# Editing a minibinder against a YokE-like PH domain

The target is a YokE-like PH domain-containing protein from Frankiaceae.

Target sequence: MGAGLFVENPVSVTCFLRGAADAVPPRWSFGVLILDGRTLTWRSFYYCSRNRVTRLPSRLDVEQVREVRGAEKFKIKADLFRIVVCQSTSGRLELGLPALDVPLVRRAIQRDQGESFPVSG

Starting binder: MEDINALRFAVSLALALSNFPGSDYITKLQTMAEELEENSDKEPYKDLLQLLEKLYEEYKKEVKEDDKIEKAILKEMKEAIKRAKKAA

The predicted pose of the binder on its target:
Amino acid sequence: MGAGLFVENPVSVTCFLRGAADAVPPRWSFGVLILDGRTLTWRSFYYCSRNRVTRLPSRLDVEQVREVRGAEKFKIKADLFRIVVCQSTSGRLELGLPALDVPLVRRAIQRDQGESFPVSG
Amino acid sequence: MEDINALRFAVSLALALSNFPGSDYITKLQTMAEELEENSDKEPYKDLLQLLEKLYEEYKKEVKEDDKIEKAILKEMKEAIKRAKKAA
């Protein structure tokens, strides 16, 4: 099976995004996450232009999948969404995804990292 | 392949749209989508598509003219439904 073809067709899902990584909004912003081969991009619904696209770090480690909690509930319905917490080389970021899309997104992230496991420290 | 990706996006948009306005259809949509994940039969995809079309029409009636983000989501939902129907 070809490792470079984990996602044969672009996959789009709705996604709240926030984090400390470069170009990632520091506060929850709503948009579309696009999984296209090894490229993960996100575009905001806030800026009426679909040309404003954020390229996410290509290597993400899923640290946790957690429920929406606290003040997040004012923006993100906990019944519908889960928060995928990721680490990357440029910082932490979080993806608020419909619960049904979480396995799809995790699988896409995991396929992209299949050859990167460190053998020794 | 393309039709399932378009269908998944339409579900994702419908769930996100329901996040902004309240709707009783969300429980039904989520239940049907979960059944779709457990079974991979084409018949649940048709039922889900019909539910999505119904939900789109309900949201279209409720979205206010000055609500830019909900209008953008609704437009994308219509496009995704159209793509899913074309492939089916």

All structures and binding effects here are computational predictions, with no experimental measurement behind them.

## Step 1: L13Y

The binder's Leu13, in helix 1, packs against the target's Thr14 and Phe45. How does tyrosine compare with leucine in the parent, the best design so far?

Result: The edit is predicted to be very harmful and is dropped. No reliable binding pose emerges, perhaps because the larger, rigid ring does not fit the space leucine fills.

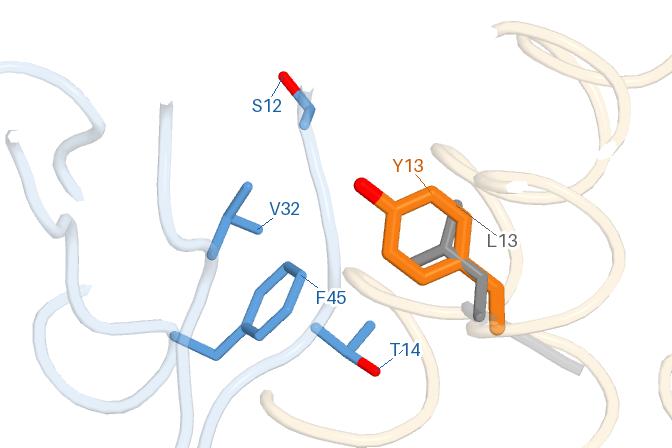
L13Y overlaid on the parent's pose, with the old side chain gray, the new one orange, and target residues Ser12, Thr14, Val32 and Phe45 blue. Throughout, dashed lines are the polar contacts of just the one model drawn; the text follows the consensus of the predictions, so the two can differ.

## Step 2: D3H

Asp3, early in the binder's first helix, has no lasting contact with the target. What does histidine do here?

Result: The modelled interaction gets stronger, and this design becomes the parent. His3 makes no lasting contact either, so the contacts do not explain the gain.

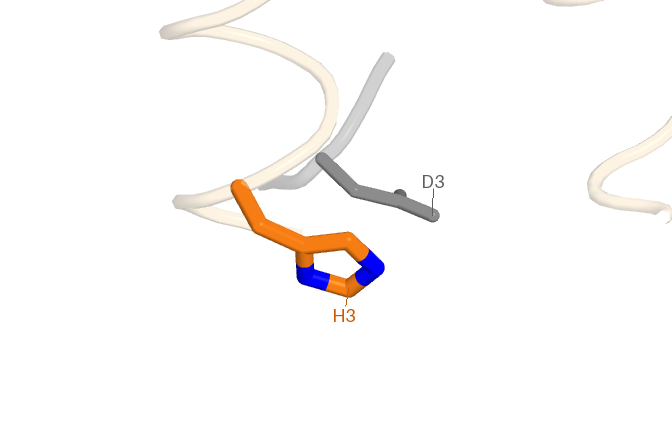
D3H, with no target residue close enough to draw.

## Step 3: R8M

The binder's Arg8, in helix 1, forms a salt bridge with the target's Asp101 and rests against Leu104. What happens with methionine?

Result: The modelled interaction gets much weaker, and Arg8 stays. Met8 holds neither partner. Elsewhere, the binder's Ala16 gains a backbone hydrogen bond to target Lys77, while its Ile26 leaves target Leu80. The likely cost is the positive charge that paired with Asp101.

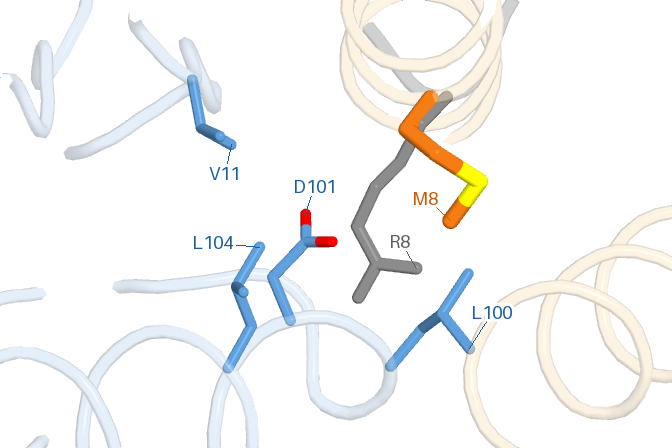
R8M near target Val11, Leu100, Asp101 and Leu104.

## Step 4: N5L + S12H + A72L

In the binder's helix 1, Asn5 hydrogen-bonds to the backbone of target Asn9, and Ser12 to target Thr14 and Asp101. Its Ala72, in helix 4, touches target Phe45. How do these edits fare together?

Result: The combination is predicted to be very harmful and is discarded. The model cannot place the binder with confidence. Crowding at position 12 or 72, or lost hydrogen bonds, could be responsible, but no single edit can be blamed.

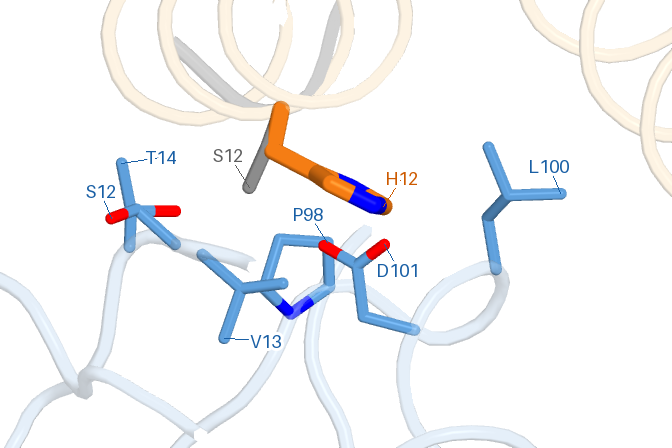
S12H overlaid on the parent's pose, near target Ser12, Val13, Thr14 and Asp101.

## Step 5: I73A

The binder's Ile73, in helix 4, lies against the target's Phe30 and Phe45. What follows from shortening it to alanine?

Result: The edit is predicted to be helpful and joins D3H in the parent. Ala73 keeps only the Phe45 contact, but the binder's Leu15 now reaches target Leu80, and its Ala16 packs against target Phe81 and forms a backbone hydrogen bond to Lys77. Less bulk may let helix 1 settle closer.

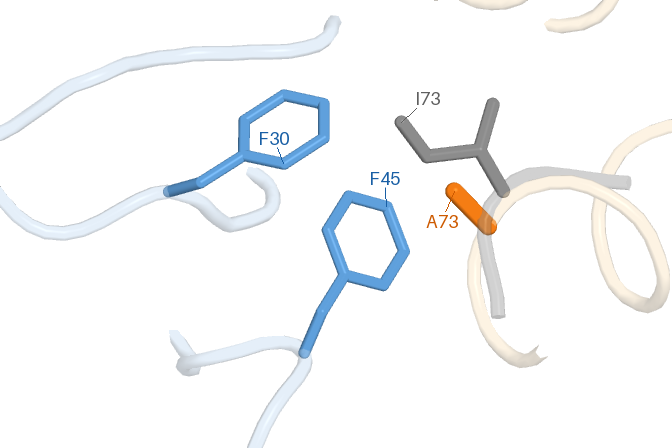
I73A beside target Phe30 and Phe45.

## Step 6: F9K

Phe9, in the binder's helix 1, covers the target's strand residues Ser12, Val13 and Val32. What is the effect of lysine?

Result: The modelled interaction gets far weaker, leaving no dependable pose, so the parent stands. A thin, charged side chain is probably a poor substitute for a broad ring on this largely nonpolar patch.

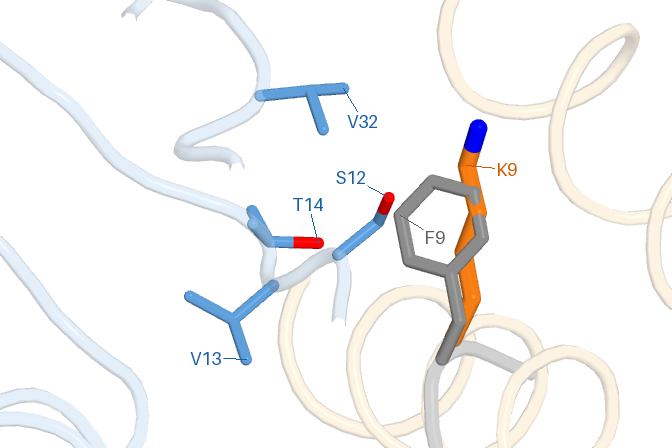
F9K near target Ser12, Val13, Thr14 and Val32.

## Step 7: T31K

The binder's Thr31, in helix 2, does not consistently touch the target. Does lysine make a difference?

Result: The edit is predicted to be harmless but brings no clear gain and is not kept. Lys31 also stays off the target, which probably explains the tolerance.

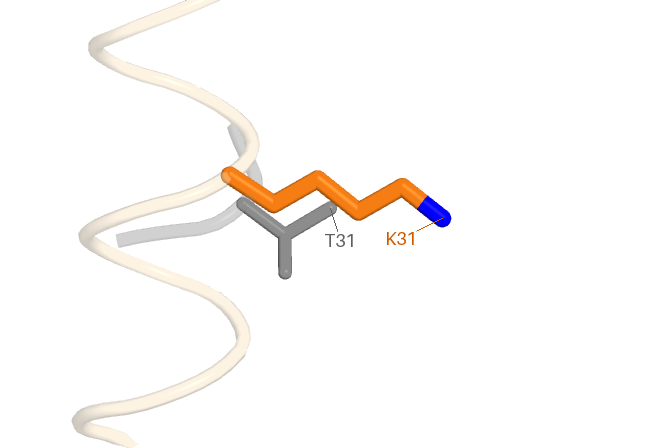
T31K, with no target residue within drawing range.

## Step 8: L13F

The binder's Leu13 sits against target Thr14 and Phe45. How does phenylalanine, which lacks tyrosine's hydroxyl, fare?

Result: This edit is predicted to be severely harmful, and leucine remains. Again the binder's placement is uncertain. Since both aromatics fare badly, the ring's size or shape is a likelier problem than the hydroxyl.

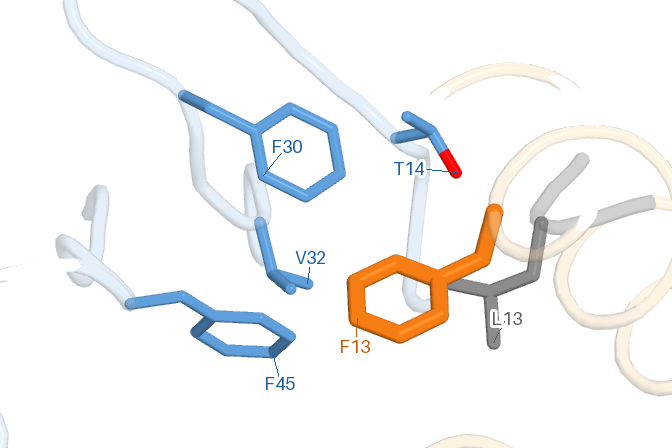
L13F near target Thr14, Phe30, Val32 and Phe45.

## Step 9: F9I

The binder's Phe9 contacts target Ser12, Val13 and Val32. What happens with isoleucine, another hydrophobic residue?

Result: The modelled interaction gets much weaker, with no trustworthy pose, and the edit is dropped. Hydrophobicity alone seems insufficient: the patch probably needs the ring's reach and flat face.

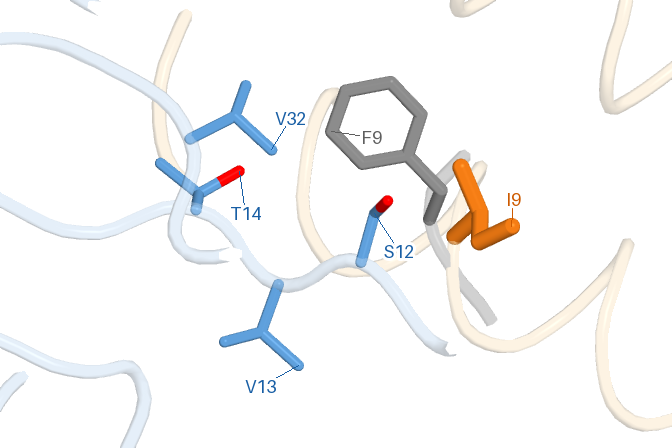
F9I near target Ser12, Val13, Thr14 and Val32.

## Step 10: A16S + Q30L + A73S

The binder's Ala16, in helix 1, packs against target Thr14, Phe30 and Phe81, and its backbone bonds to Lys77. Its Gln30, in helix 2, grazes target Leu80, and its Ala73 touches target Phe45. What do these edits do together?

Result: The set is predicted to be very harmful and is not adopted. Ser16 and Leu30 keep the old contacts, while Ser73 only brushes target Phe30 and Phe45. The binder's Ser18 loses its backbone hydrogen bond to target Lys77, and its Glu34 leaves target Leu100. Hydroxyls may be unwelcome against the aromatic rings, though no edit is isolated.

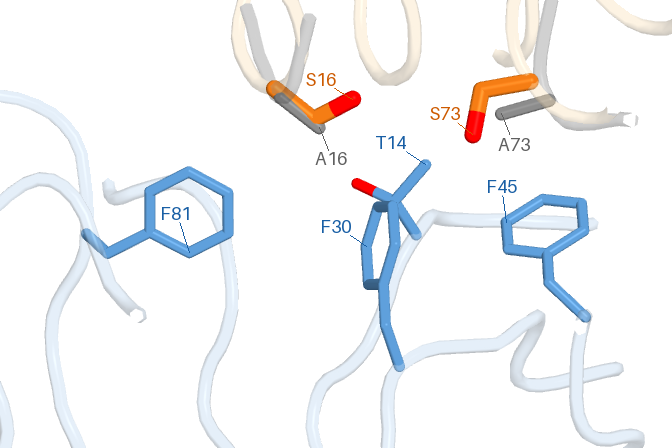
A16S and A73S near target Thr14, Phe30, Phe45 and Phe81.

## Step 11: F9R + L13I + E76K

The binder's Phe9 meets target Ser12, Val13 and Val32, and its Leu13 meets target Thr14 and Phe45. Its Glu76, in helix 4, forms a salt bridge with target Arg43 and leans on Phe45. How does this combination compare?

Result: The modelled interaction gets far weaker, no convincing pose is found, and the parent is unchanged. Losing the Phe9 ring could suffice, judging by steps 6 and 9. Lys76 might also repel Arg43, but its share and that of Ile13 are unknown.

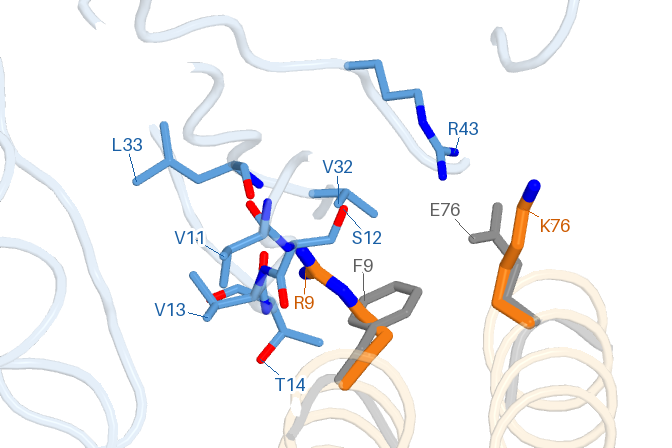
F9R and E76K overlaid on the parent's pose, near target Ser12, Val13, Val32 and Arg43.

## Step 12: A16G + E37F + K68F

The binder's Ala16 touches target Thr14, Phe30 and Phe81 and bonds to Lys77 through its backbone. Its Glu37, in helix 2, and Lys68, in helix 4, have no persistent target contacts. What comes of changing all three?

Result: The combination is predicted to be helpful, and all three edits enter the parent. Gly16 only skims target Phe30 and Phe81, Phe37 grazes target Leu100, and Phe68 makes no regular contact. The backbone hydrogen bonds from binder positions 16 and 18 to target Lys77 disappear. These contacts do not account for the gain, and no edit can be credited alone.

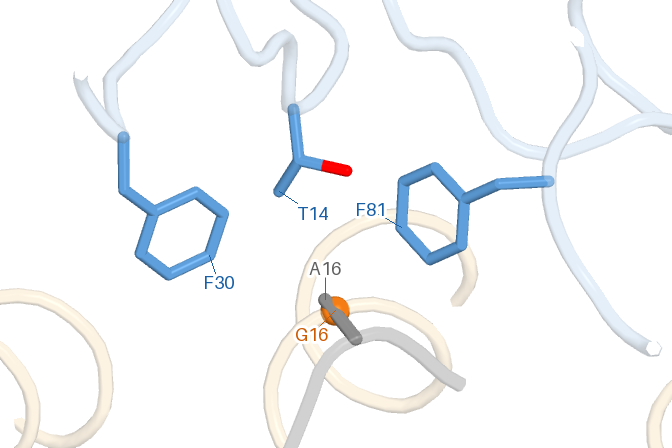
A16G near target Thr14, Phe30 and Phe81.

## Step 13: N39H

Asn39, in the binder's helix 2, has no stable target contact. Does histidine change anything?

Result: The modelled interaction is about the same, so the parent is retained. His39 likewise finds no partner, consistent with a position outside the interface.

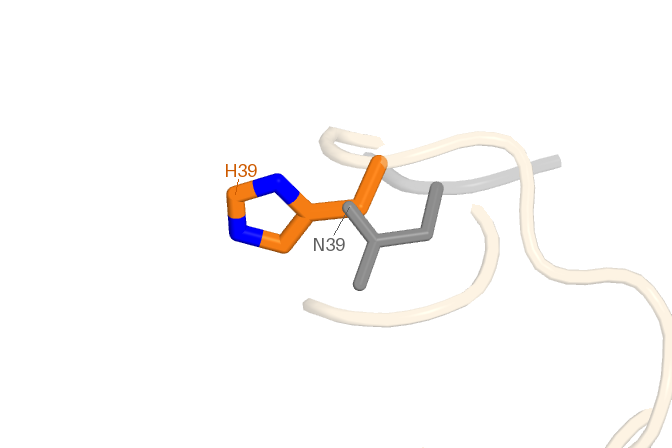
N39H, with no target residue near enough to show.

## Step 14: F20M

The binder's Phe20, in the loop after helix 1, makes no sustained contact with the target. How does methionine fare?

Result: The modelled interaction gets weaker, and Phe20 stays. Met20 also sits off the target, yet the binder's Asn5, Leu15 and Pro21 lose contacts with target Pro10, Leu100 and Leu80, respectively. The ring may support the binder's own shape, positioning other residues.

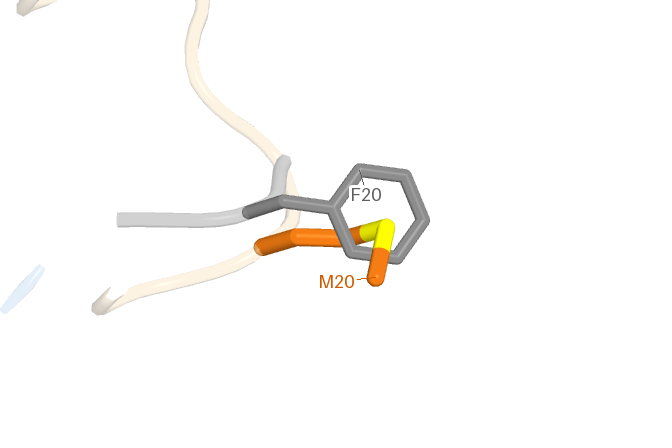
F20M, with no target residue close enough to appear.

## Step 15: S18R

Ser18, in the same binder loop, lightly touches target Lys77 and Leu80. What does arginine do?

Result: The edit is predicted to be harmful and is set aside. Arg18 finds no lasting partner. The binder's Glu76 gains a salt bridge with target Arg50, but its Pro21 and Ala72 come away from target Leu80 and Phe45. A long, positive side chain may be awkward near the target's Lys75 and Lys77.

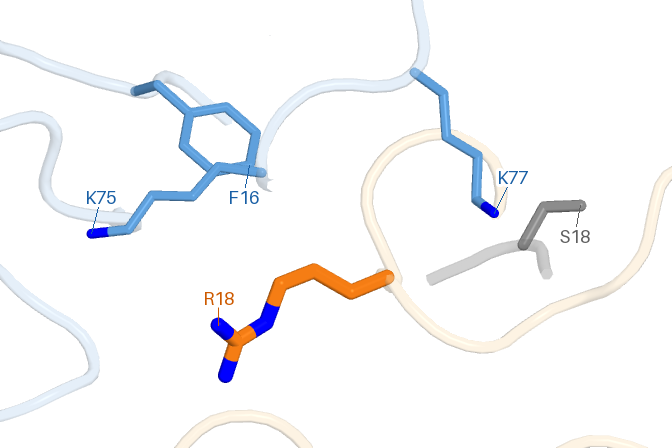
S18R near target Phe16, Lys75 and Lys77, with the parent overlaid on the variant's pose.

## Step 16: S12T

The binder's Ser12 touches target Val13 and hydrogen-bonds with Asp101 and with both the backbone and side chain of Thr14. What does threonine's extra methyl group do?

Result: The modelled interaction gets much weaker, so serine stays. Thr12 keeps most of these bonds but trades the one between its side chain and Thr14's for packing. The binder's Leu13 swaps packing on target Thr14 for a backbone hydrogen bond, its Phe9 leaves target Val13, and its Asn5 releases target Pro10. The methyl probably nudges helix 1 out of its close fit.

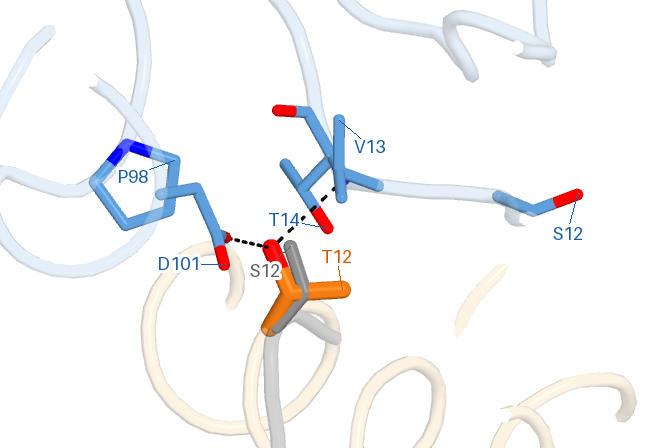
S12T near target Ser12, Val13, Thr14, Pro98 and Asp101.

## What this target wants from a binder

The best design comes from step 12 and carries D3H + A16G + E37F + K68F + I73A. Its modelled interaction is much stronger than the starting binder's, and its interface is confidently predicted.

Final binder: MEHINALRFAVSLALGLSNFPGSDYITKLQTMAEELFENSDKEPYKDLLQLLEKLYEEYKKEVKEDDFIEKAALKEMKEAIKRAKKAA

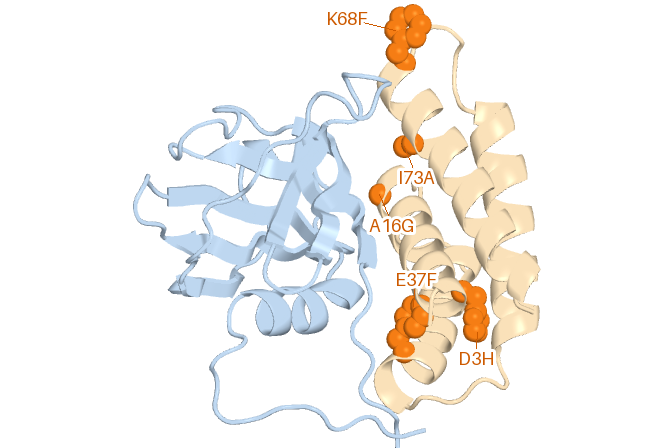
The final complex, with the target pale blue, the binder pale orange and side chains that differ from the start as orange spheres.

The predictions favor preserving the binder's helix 1: positive Arg8 against target Asp101, aromatic Phe9 over target Val13 and Val32, small Ser12 bonding to target Thr14 and Asp101, and aliphatic Leu13 against target Thr14 and Phe45.

In helix 4, they favor alanine over isoleucine at position 73. The binder's Ile69, Ala72 and Glu76 also gather around target Phe45, with Glu76 pairing with Arg43, while its Leu15, Pro21 and Ile26 provide nonpolar packing against target Leu80. None of those six was tested alone.

The predictions argue against removing the charge at binder position 8 or the ring at 9, adding bulk at 12, or placing aromatics at 13. In the loop, they favor Ser18 over arginine and Phe20 over methionine, even though Phe20 has no lasting contact with the target.